The binder, a nanobody, covered a surface made of loops, one face of a helix and a little strand on a membrane protein from Alphaproteobacteria. Leucines, prolines and aromatic rings lay there among polar and charged side chains. All structures described here, and all gains, losses and neutral effects, were computational estimates rather than measurements.

The target, possibly one domain of the protein: MPSSKAAKPTAIQYNWLRRGLTQPGGKLPLFDTNGRQVPAKTVQACIKHGWAEPWFANPLKPDWLVCKLTARGRKMAKDGAE

The starting nanobody: QVQLVESGGGLVQPGGSLRLSCAASGIIGTILSEGWYRQAPGKQRELVARSILSVSTKYADSVKGRFTISRDNDKSTVYLQMNSLKPEDTAVYYCNIVWWDSNRRGQSASWGQGTQVTVSS

Modelled complex:
Amino acid sequence: MPSSKAAKPTAIQYNWLRRGLTQPGGKLPLFDTNGRQVPAKTVQACIKHGWAEPWFANPLKPDWLVCKLTARGRKMAKDGAE
Amino acid sequence: QVQLVESGGGLVQPGGSLRLSCAASGIIGTILSEGWYRQAPGKQRELVARSILSVSTKYADSVKGRFTISRDNDKSTVYLQMNSLKPEDTAVYYCNIVWWDSNRRGQSASWGQGTQVTVSS
């Protein structure tokens, strides 16, 4: 029998991921609505699970480092809506 | 007052190795990204290696398997180990760090002044 199940986002991870559902390109800012940093461990975990990926466009014309939803992350964010 | 100081560059023969260091001081907050970039004369600066939150690492195709980015947790030092060097690796190498700046409550980024690497027989 299987020894493990697919990981599910925690509440904090889910709330971050779902913010990308309505953003162009699935953009996920690294700050919350209060202007505070999204916890680094939340971002790290979502990247490790393949739900988000870093989005860093051009070092010669620096933009904010953000993330974007992957296809897998988009599915996870929708499925947690229940 | 954030300072990034690169060192470890120099002249080396093809096939040789160098280890670049980037000593960071004055950063207050969470480091989001550390990376190495290079620029040869007359060319655009290009990514060599970048680590994001220590969980996502990307290398330029031309250096995969030869270069390794790493970081010393206690010294705030970023390294680039460069093995099997080729003349095409000749460039000024720059360290870049992006961090969440607690004082500004926002992202900040800084670049070093660069260290020359020359691979020549």

Residues were numbered sequentially along each chain, without an antibody numbering scheme. Of the nanobody's three binding loops, CDR1 touched target Leu30, CDR2 lay against the helix and the region around target Pro54, and CDR3 reached the loops bearing target Phe31 and Trp64. Each mutant was made from the incumbent, the best binder design up to that point.

## Lysine at position 107

Mutating glutamine 107 to lysine seemed highly unfavorable to predicted binding. The CDR3 glutamine had rested against target Trp64 and Leu65 and hydrogen-bonded to the Leu65 backbone. The mutant could not be placed reliably, perhaps because a charged amine was a poor substitute for a neutral amide beside these hydrophobic residues.

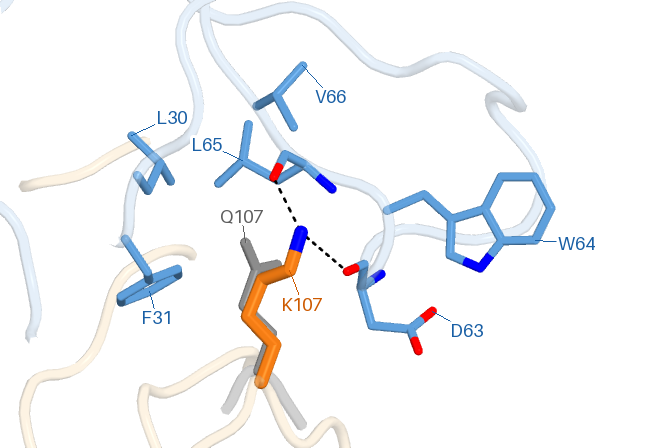
Glutamine 107 (gray) to lysine (orange) is shown with target residues in blue, including Trp64 and Leu65. Each close-up shows one of several predicted models, with close polar atoms joined by dashes; some don't hold up in repeat predictions, and the text doesn't count them.

## Positions 52, 55 and 100

When isoleucine 52 to methionine, valine 55 to tyrosine and tryptophan 100 to lysine were modeled together, the complex was greatly destabilized. On the target, the isoleucine had contacted Pro54 and Leu65, the valine Gln44, Ile47 and Lys48, and the tryptophan Phe31, Arg36 and Gln37. With no dependable structure, the loss could not be traced to any one mutation.

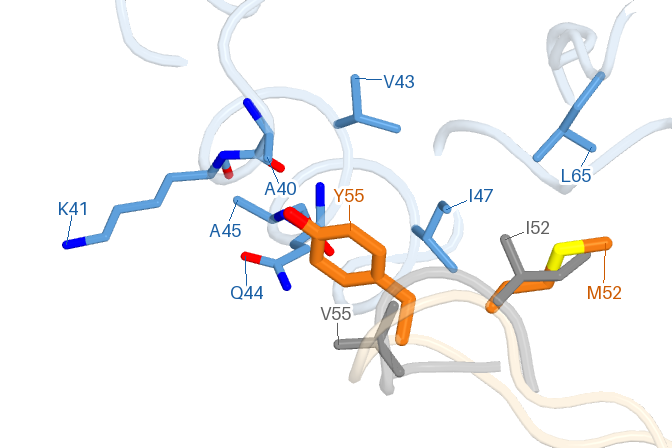
Valine 55 to tyrosine and isoleucine 52 to methionine are overlaid on the incumbent's pose near target Gln44, Ile47 and Leu65.

## Tyrosine at position 107

The prediction was that if glutamine 107 to tyrosine were introduced, binding would weaken sharply. No convincing arrangement of the complex emerged. Although a ring might seem suited to target Trp64, the results for lysine and tyrosine together suggested that the site depended on glutamine's shape and its hydrogen bond to the target backbone.

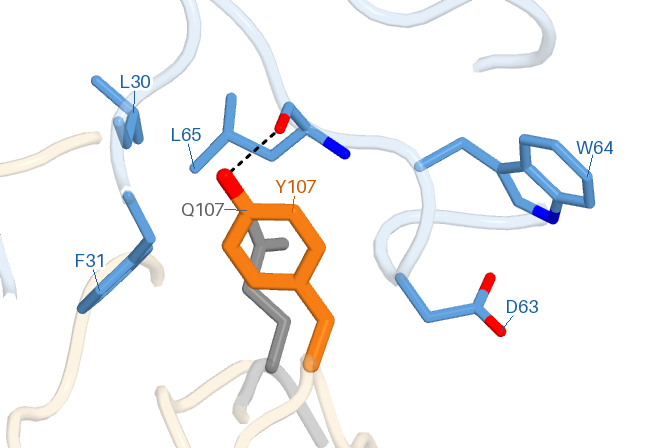
Glutamine 107 to tyrosine is shown beside target Phe31, Trp64 and Leu65.

## Positions 52, 53 and 106

Combining isoleucine 52 to phenylalanine, leucine 53 to valine and glycine 106 to lysine appeared very damaging to predicted binding. Binder Leu53 had touched target Val43 and made a backbone hydrogen bond to target Gln44, while the glycine had no regular partner. Reshaped CDR2 side chains or a less flexible CDR3 could have been responsible, but the mutant's placement was too uncertain to tell.

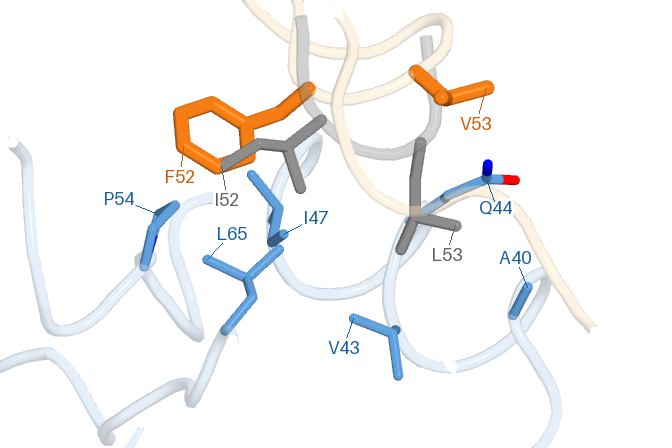
Isoleucine 52 to phenylalanine and leucine 53 to valine are shown with target Val43, Gln44, Pro54 and Leu65.

## Positions 56, 102 and 105

When serine 56 to valine, serine 102 to asparagine and arginine 105 to glycine were modeled, the complex was greatly stabilized, and this mutant became the incumbent. Binder Val56 kept the contact with target Pro54, offering its ring a more hydrophobic partner. Binder Arg105 had held a positive charge near target Arg36, whereas the glycine only grazed target Gly35. Position 102 made no lasting contact in either form.

Elsewhere, binder Ser33 now met target Phe56, and the nanobody's framework Tyr37 gained contact with target Leu60 and a hydrogen bond to the backbone of target Pro59. Relief of charge repulsion and better nonpolar packing were both plausible causes, although no mutation was tested alone.

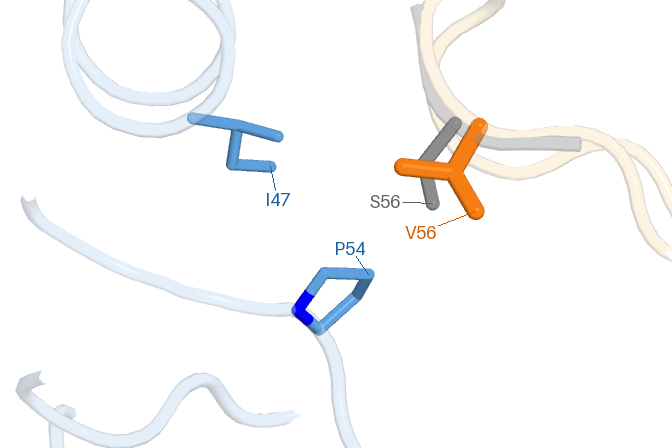
Serine 56 to valine is shown with target Ile47 and Pro54.

## Positions 32, 56 and 96

Introducing leucine 32 to tyrosine, valine 56 to proline and asparagine 96 to tyrosine into the new incumbent was predicted to weaken binding severely. The original residues had touched target Leu30, Pro54 and, faintly, Pro62, respectively. The mutant had no well-defined binding mode; the rings may have crowded the interface, or proline may have distorted CDR2.

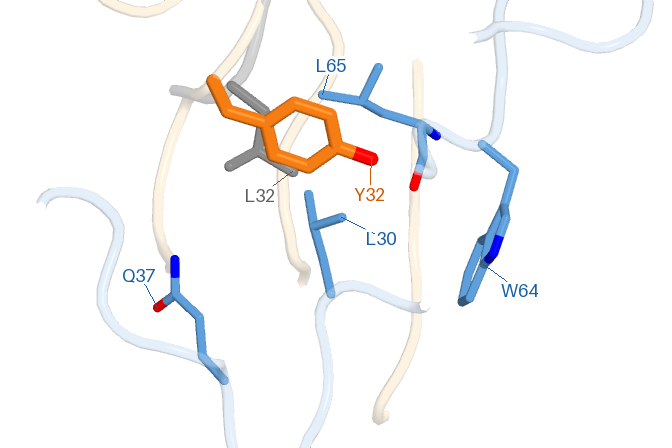
Leucine 32 to tyrosine is overlaid on the incumbent's pose near target Leu30, Gln37 and Leu65.

## Positions 33, 50 and 52

Together, serine 33 to lysine, arginine 50 to leucine and isoleucine 52 to valine seemed unfavorable to computed binding. Binder Lys33 lost target Phe56 and only brushed Asp63 and Trp64. Binder Leu50 kept target Phe56 but lost Pro62, while the valine retained the isoleucine's partners.

Binder Tyr37 also lost its hold on target Pro59 and Leu60, and binder Leu32 exchanged target Leu30 for Leu65. New packing between binder Leu53 and target Gln44 apparently did not compensate.

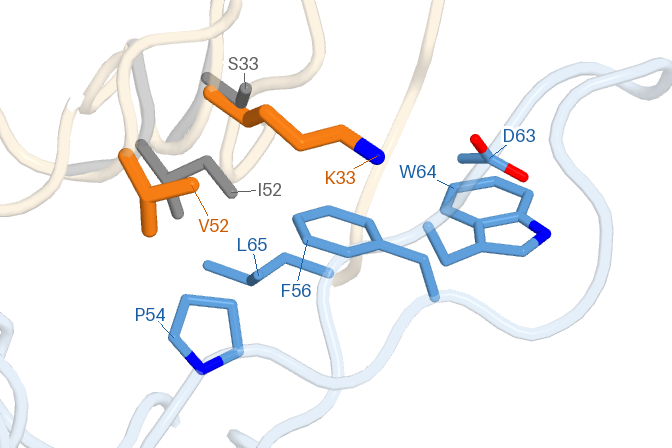
Isoleucine 52 to valine and serine 33 to lysine are shown with target Pro54, Phe56, Asp63 and Trp64.

## Methionine at position 50

When arginine 50 to methionine was modeled, the complex was stabilized, and the mutation was carried forward. Methionine lay against target Phe56 and Pro62, as arginine had, and binder Asn96 settled more fully against that proline. A flexible, uncharged chain probably suited these nonpolar rings because it preserved the packing without the cost of drawing a charge out of water.

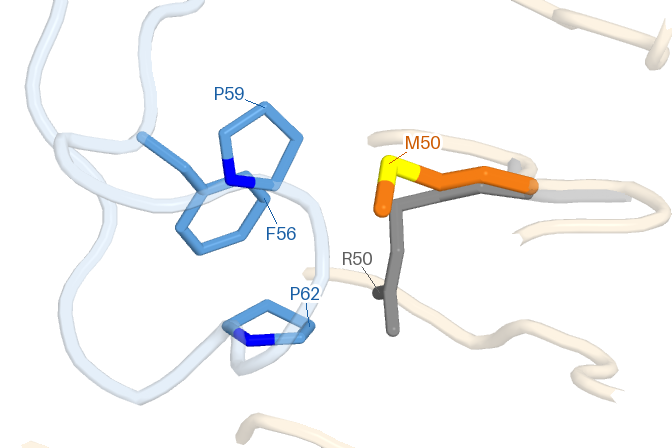
Arginine 50 to methionine is shown with target Phe56, Pro59 and Pro62.

## Positions 30, 32 and 96

If threonine 30 to serine, leucine 32 to glutamine and asparagine 96 to glycine were introduced, binding was expected to fall steeply. The threonine had merely skimmed target Gln37 and Ala40, but the leucine and asparagine had packed against target Leu30 and Pro62, respectively. Added polarity at 32 or the missing side chain at 96 might explain the loss, though no trustworthy structure was obtained.

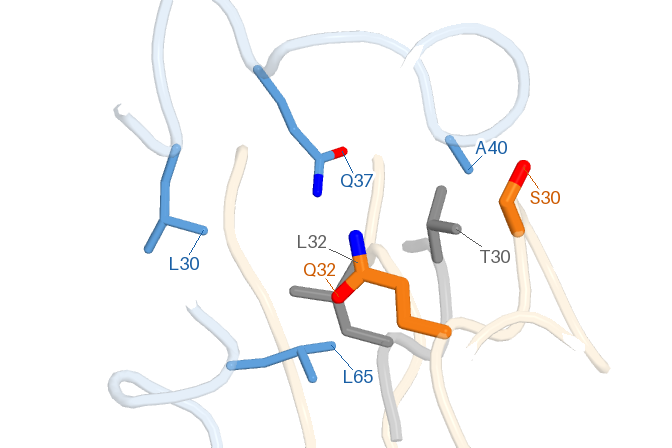
Leucine 32 to glutamine and threonine 30 to serine are shown with target Leu30, Gln37 and Ala40.

## Positions 33, 53 and 98

The combination of serine 33 to glycine, leucine 53 to phenylalanine and valine 98 to threonine appeared strongly unfavorable to predicted binding. Binder Phe53 kept the leucine's contacts and added target Leu30, Ile47 and Cys67. However, binder Gly33 lost target Phe56, and binder Thr98 traded packing against target Phe56, Pro62 and Asp63 for a hydrogen bond to the Pro62 backbone. Binder Met50 also left that proline. The losses around these two target rings seemed to outweigh the new contacts.

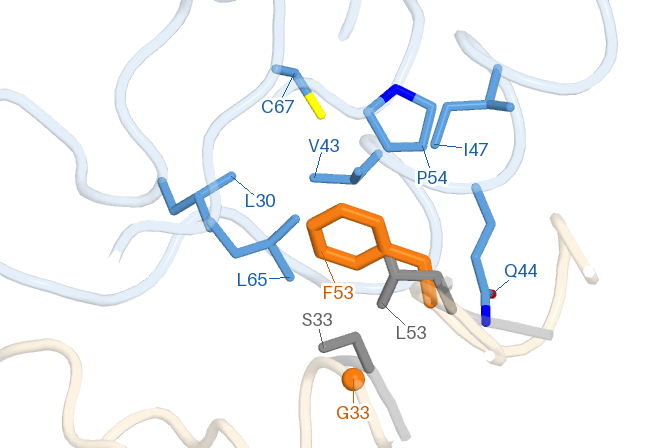
Leucine 53 to phenylalanine and serine 33 to glycine are shown with target Leu30, Val43, Ile47, Leu65 and Cys67.

## Alanine at position 100

When tryptophan 100 to alanine was modeled, the complex was severely destabilized. Alanine still touched target Phe31 and Gln37 but no longer reached Arg36. Although binder Gln107 gained target Phe31, binder Ser33 and Val98 lost target Phe56, and binder Asn96 lost target Pro62. The broad indole therefore appeared both to cover its own site and to help seat the rest of the nanobody.

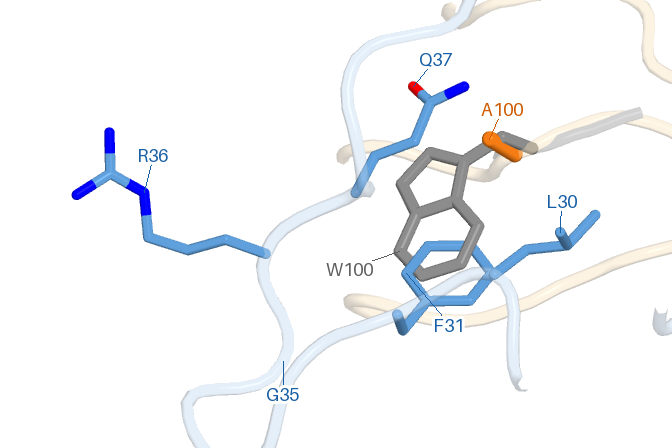
Tryptophan 100 to alanine is shown with target Phe31, Arg36 and Gln37.

## Glutamine at position 52

Introducing isoleucine 52 to glutamine was predicted to weaken binding greatly. The isoleucine had sat among target Pro54, Phe56 and Leu65, and without it the nanobody found no clear position. These hydrophobic side chains presumably offered an amide nothing to replace its hydrogen bonds with water.

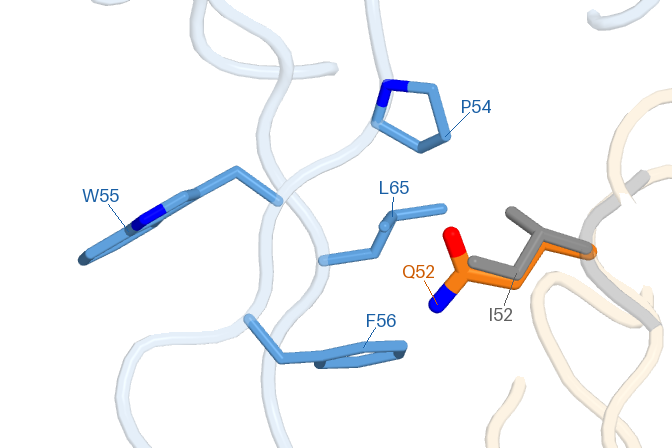
Isoleucine 52 to glutamine is overlaid on the incumbent's pose near target Pro54, Phe56 and Leu65.

## Isoleucine at position 32

Mutating leucine 32 to isoleucine seemed highly detrimental to computed binding. The leucine had leaned on target Leu30, and the mutant could not be positioned with confidence. Because the two isomers share size and hydrophobicity, the result pointed to shape, with branching closer to the backbone perhaps disturbing CDR1 or its fit.

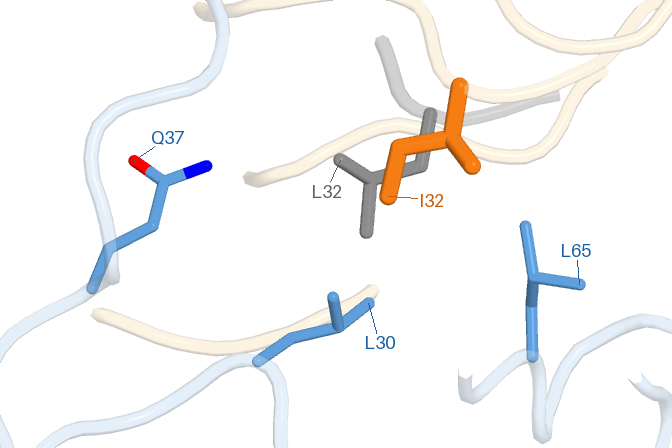
Leucine 32 to isoleucine is shown with target Leu30, Gln37 and Leu65.

## Positions 32, 52 and 98

When leucine 32 to valine, isoleucine 52 to valine and valine 98 to isoleucine were modeled, the complex was greatly destabilized. All three kept aliphatic groups at positions that had faced target Leu30 or Phe56, yet no reliable geometry resulted. This agreed with a need for leucine at binder position 32, although the other mutations could have contributed.

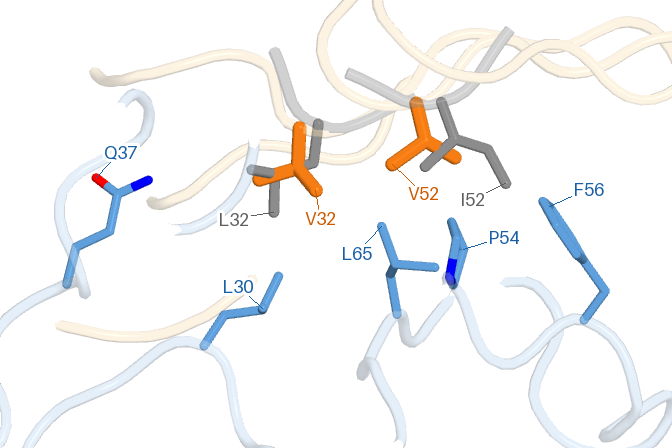
Isoleucine 52 to valine and leucine 32 to valine are shown with target Leu30, Pro54, Phe56 and Leu65.

## Positions 32, 33 and 109

If leucine 32 to methionine, serine 33 to aspartate and alanine 109 to methionine were introduced, much weaker binding was expected. The replaced residues had contacted target Leu30, Phe56 and Asp63, respectively. The mutant's orientation was unresolved, leaving the missing leucine, a charge beside the phenyl ring and extra bulk at 109 as possible causes.

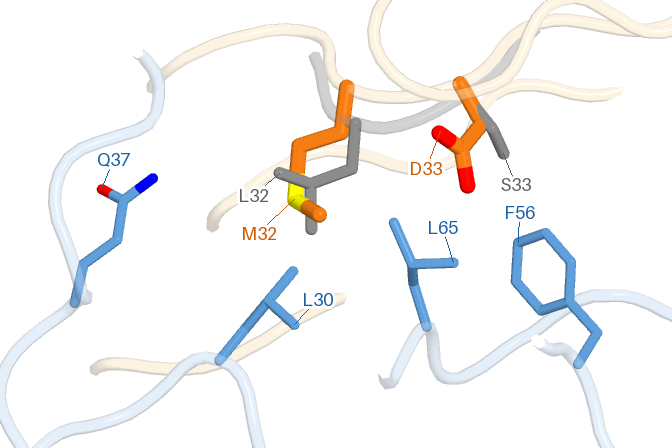
Leucine 32 to methionine and serine 33 to aspartate are overlaid on the incumbent's pose near target Leu30 and Phe56.

## Proline at position 109

Mutating alanine 109 to proline appeared very unfavorable to predicted binding. Both residues lay against target Asp63, so the contacts did not explain the result. Proline restricts the backbone and lacks an amide hydrogen, which may have strained the end of CDR3.

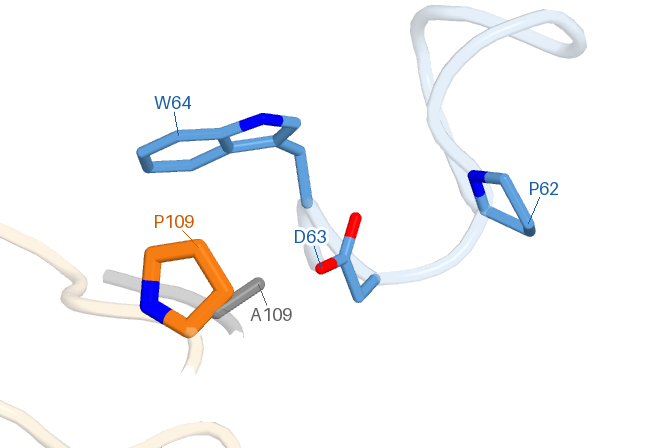
Alanine 109 to proline is shown with target Pro62, Asp63 and Trp64.

## Methionine at position 53

When leucine 53 to methionine was modeled, the stability of the complex was essentially unaffected, and the incumbent was retained. Methionine preserved the contacts with target Val43 and Leu65 and the backbone hydrogen bond to Gln44, while adding packing against target Ala40, Gln44 and Ile47. The cost of ordering a more flexible chain may have offset its wider reach.

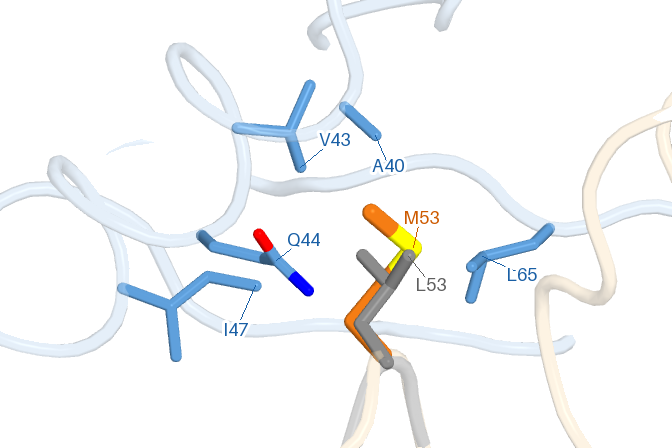
Leucine 53 to methionine is shown with target Ala40, Val43, Gln44, Ile47 and Leu65.

## The resulting design and the target's preferences

The best design carried arginine 50 to methionine, serine 56 to valine, serine 102 to asparagine and arginine 105 to glycine. Its interface was modeled with confidence, and its predicted binding was far better than that of the starting nanobody.

Its sequence: QVQLVESGGGLVQPGGSLRLSCAASGIIGTILSEGWYRQAPGKQRELVAMSILSVVTKYADSVKGRFTISRDNDKSTVYLQMNSLKPEDTAVYYCNIVWWDNNRGGQSASWGQGTQVTVSS

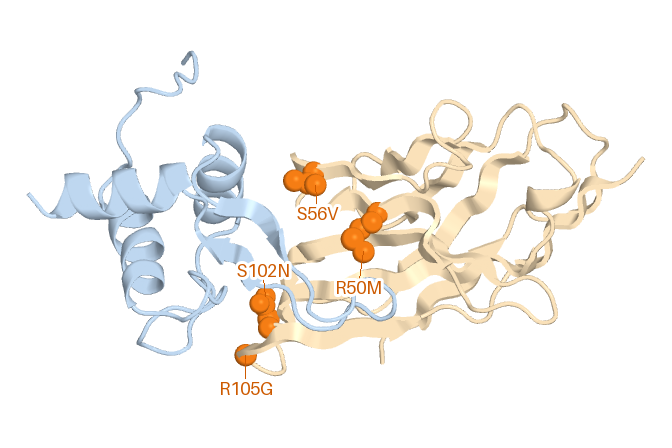
The whole final complex is shown with the target in pale blue, the binder in pale orange and the mutated side chains as orange spheres.

The predictions favored uncharged, closely fitting cover for target Pro54, Phe56, Pro62 and Leu65. The binder supplied this through hydrophobic Met50, Ile52, Val56 and Val98, supported by small polar Ser33 and Asn96 and by framework Tyr37 and Trp111. Single mutations also argued for keeping the binder's leucine at 32, large aromatic at 100 and hydrogen-bonding glutamine at 107. Against the target helix, beside binder Val55, position 53 accepted either leucine or methionine.

The predictions disfavored a polar amide at binder position 52, proline at 109, and positive charge at 50 or 107. The same possibly held for charge at 105, near target Arg36, although that change was never isolated. Across this surface, they favored preserving the fit of the central hydrophobic contacts over simply touching more of the target.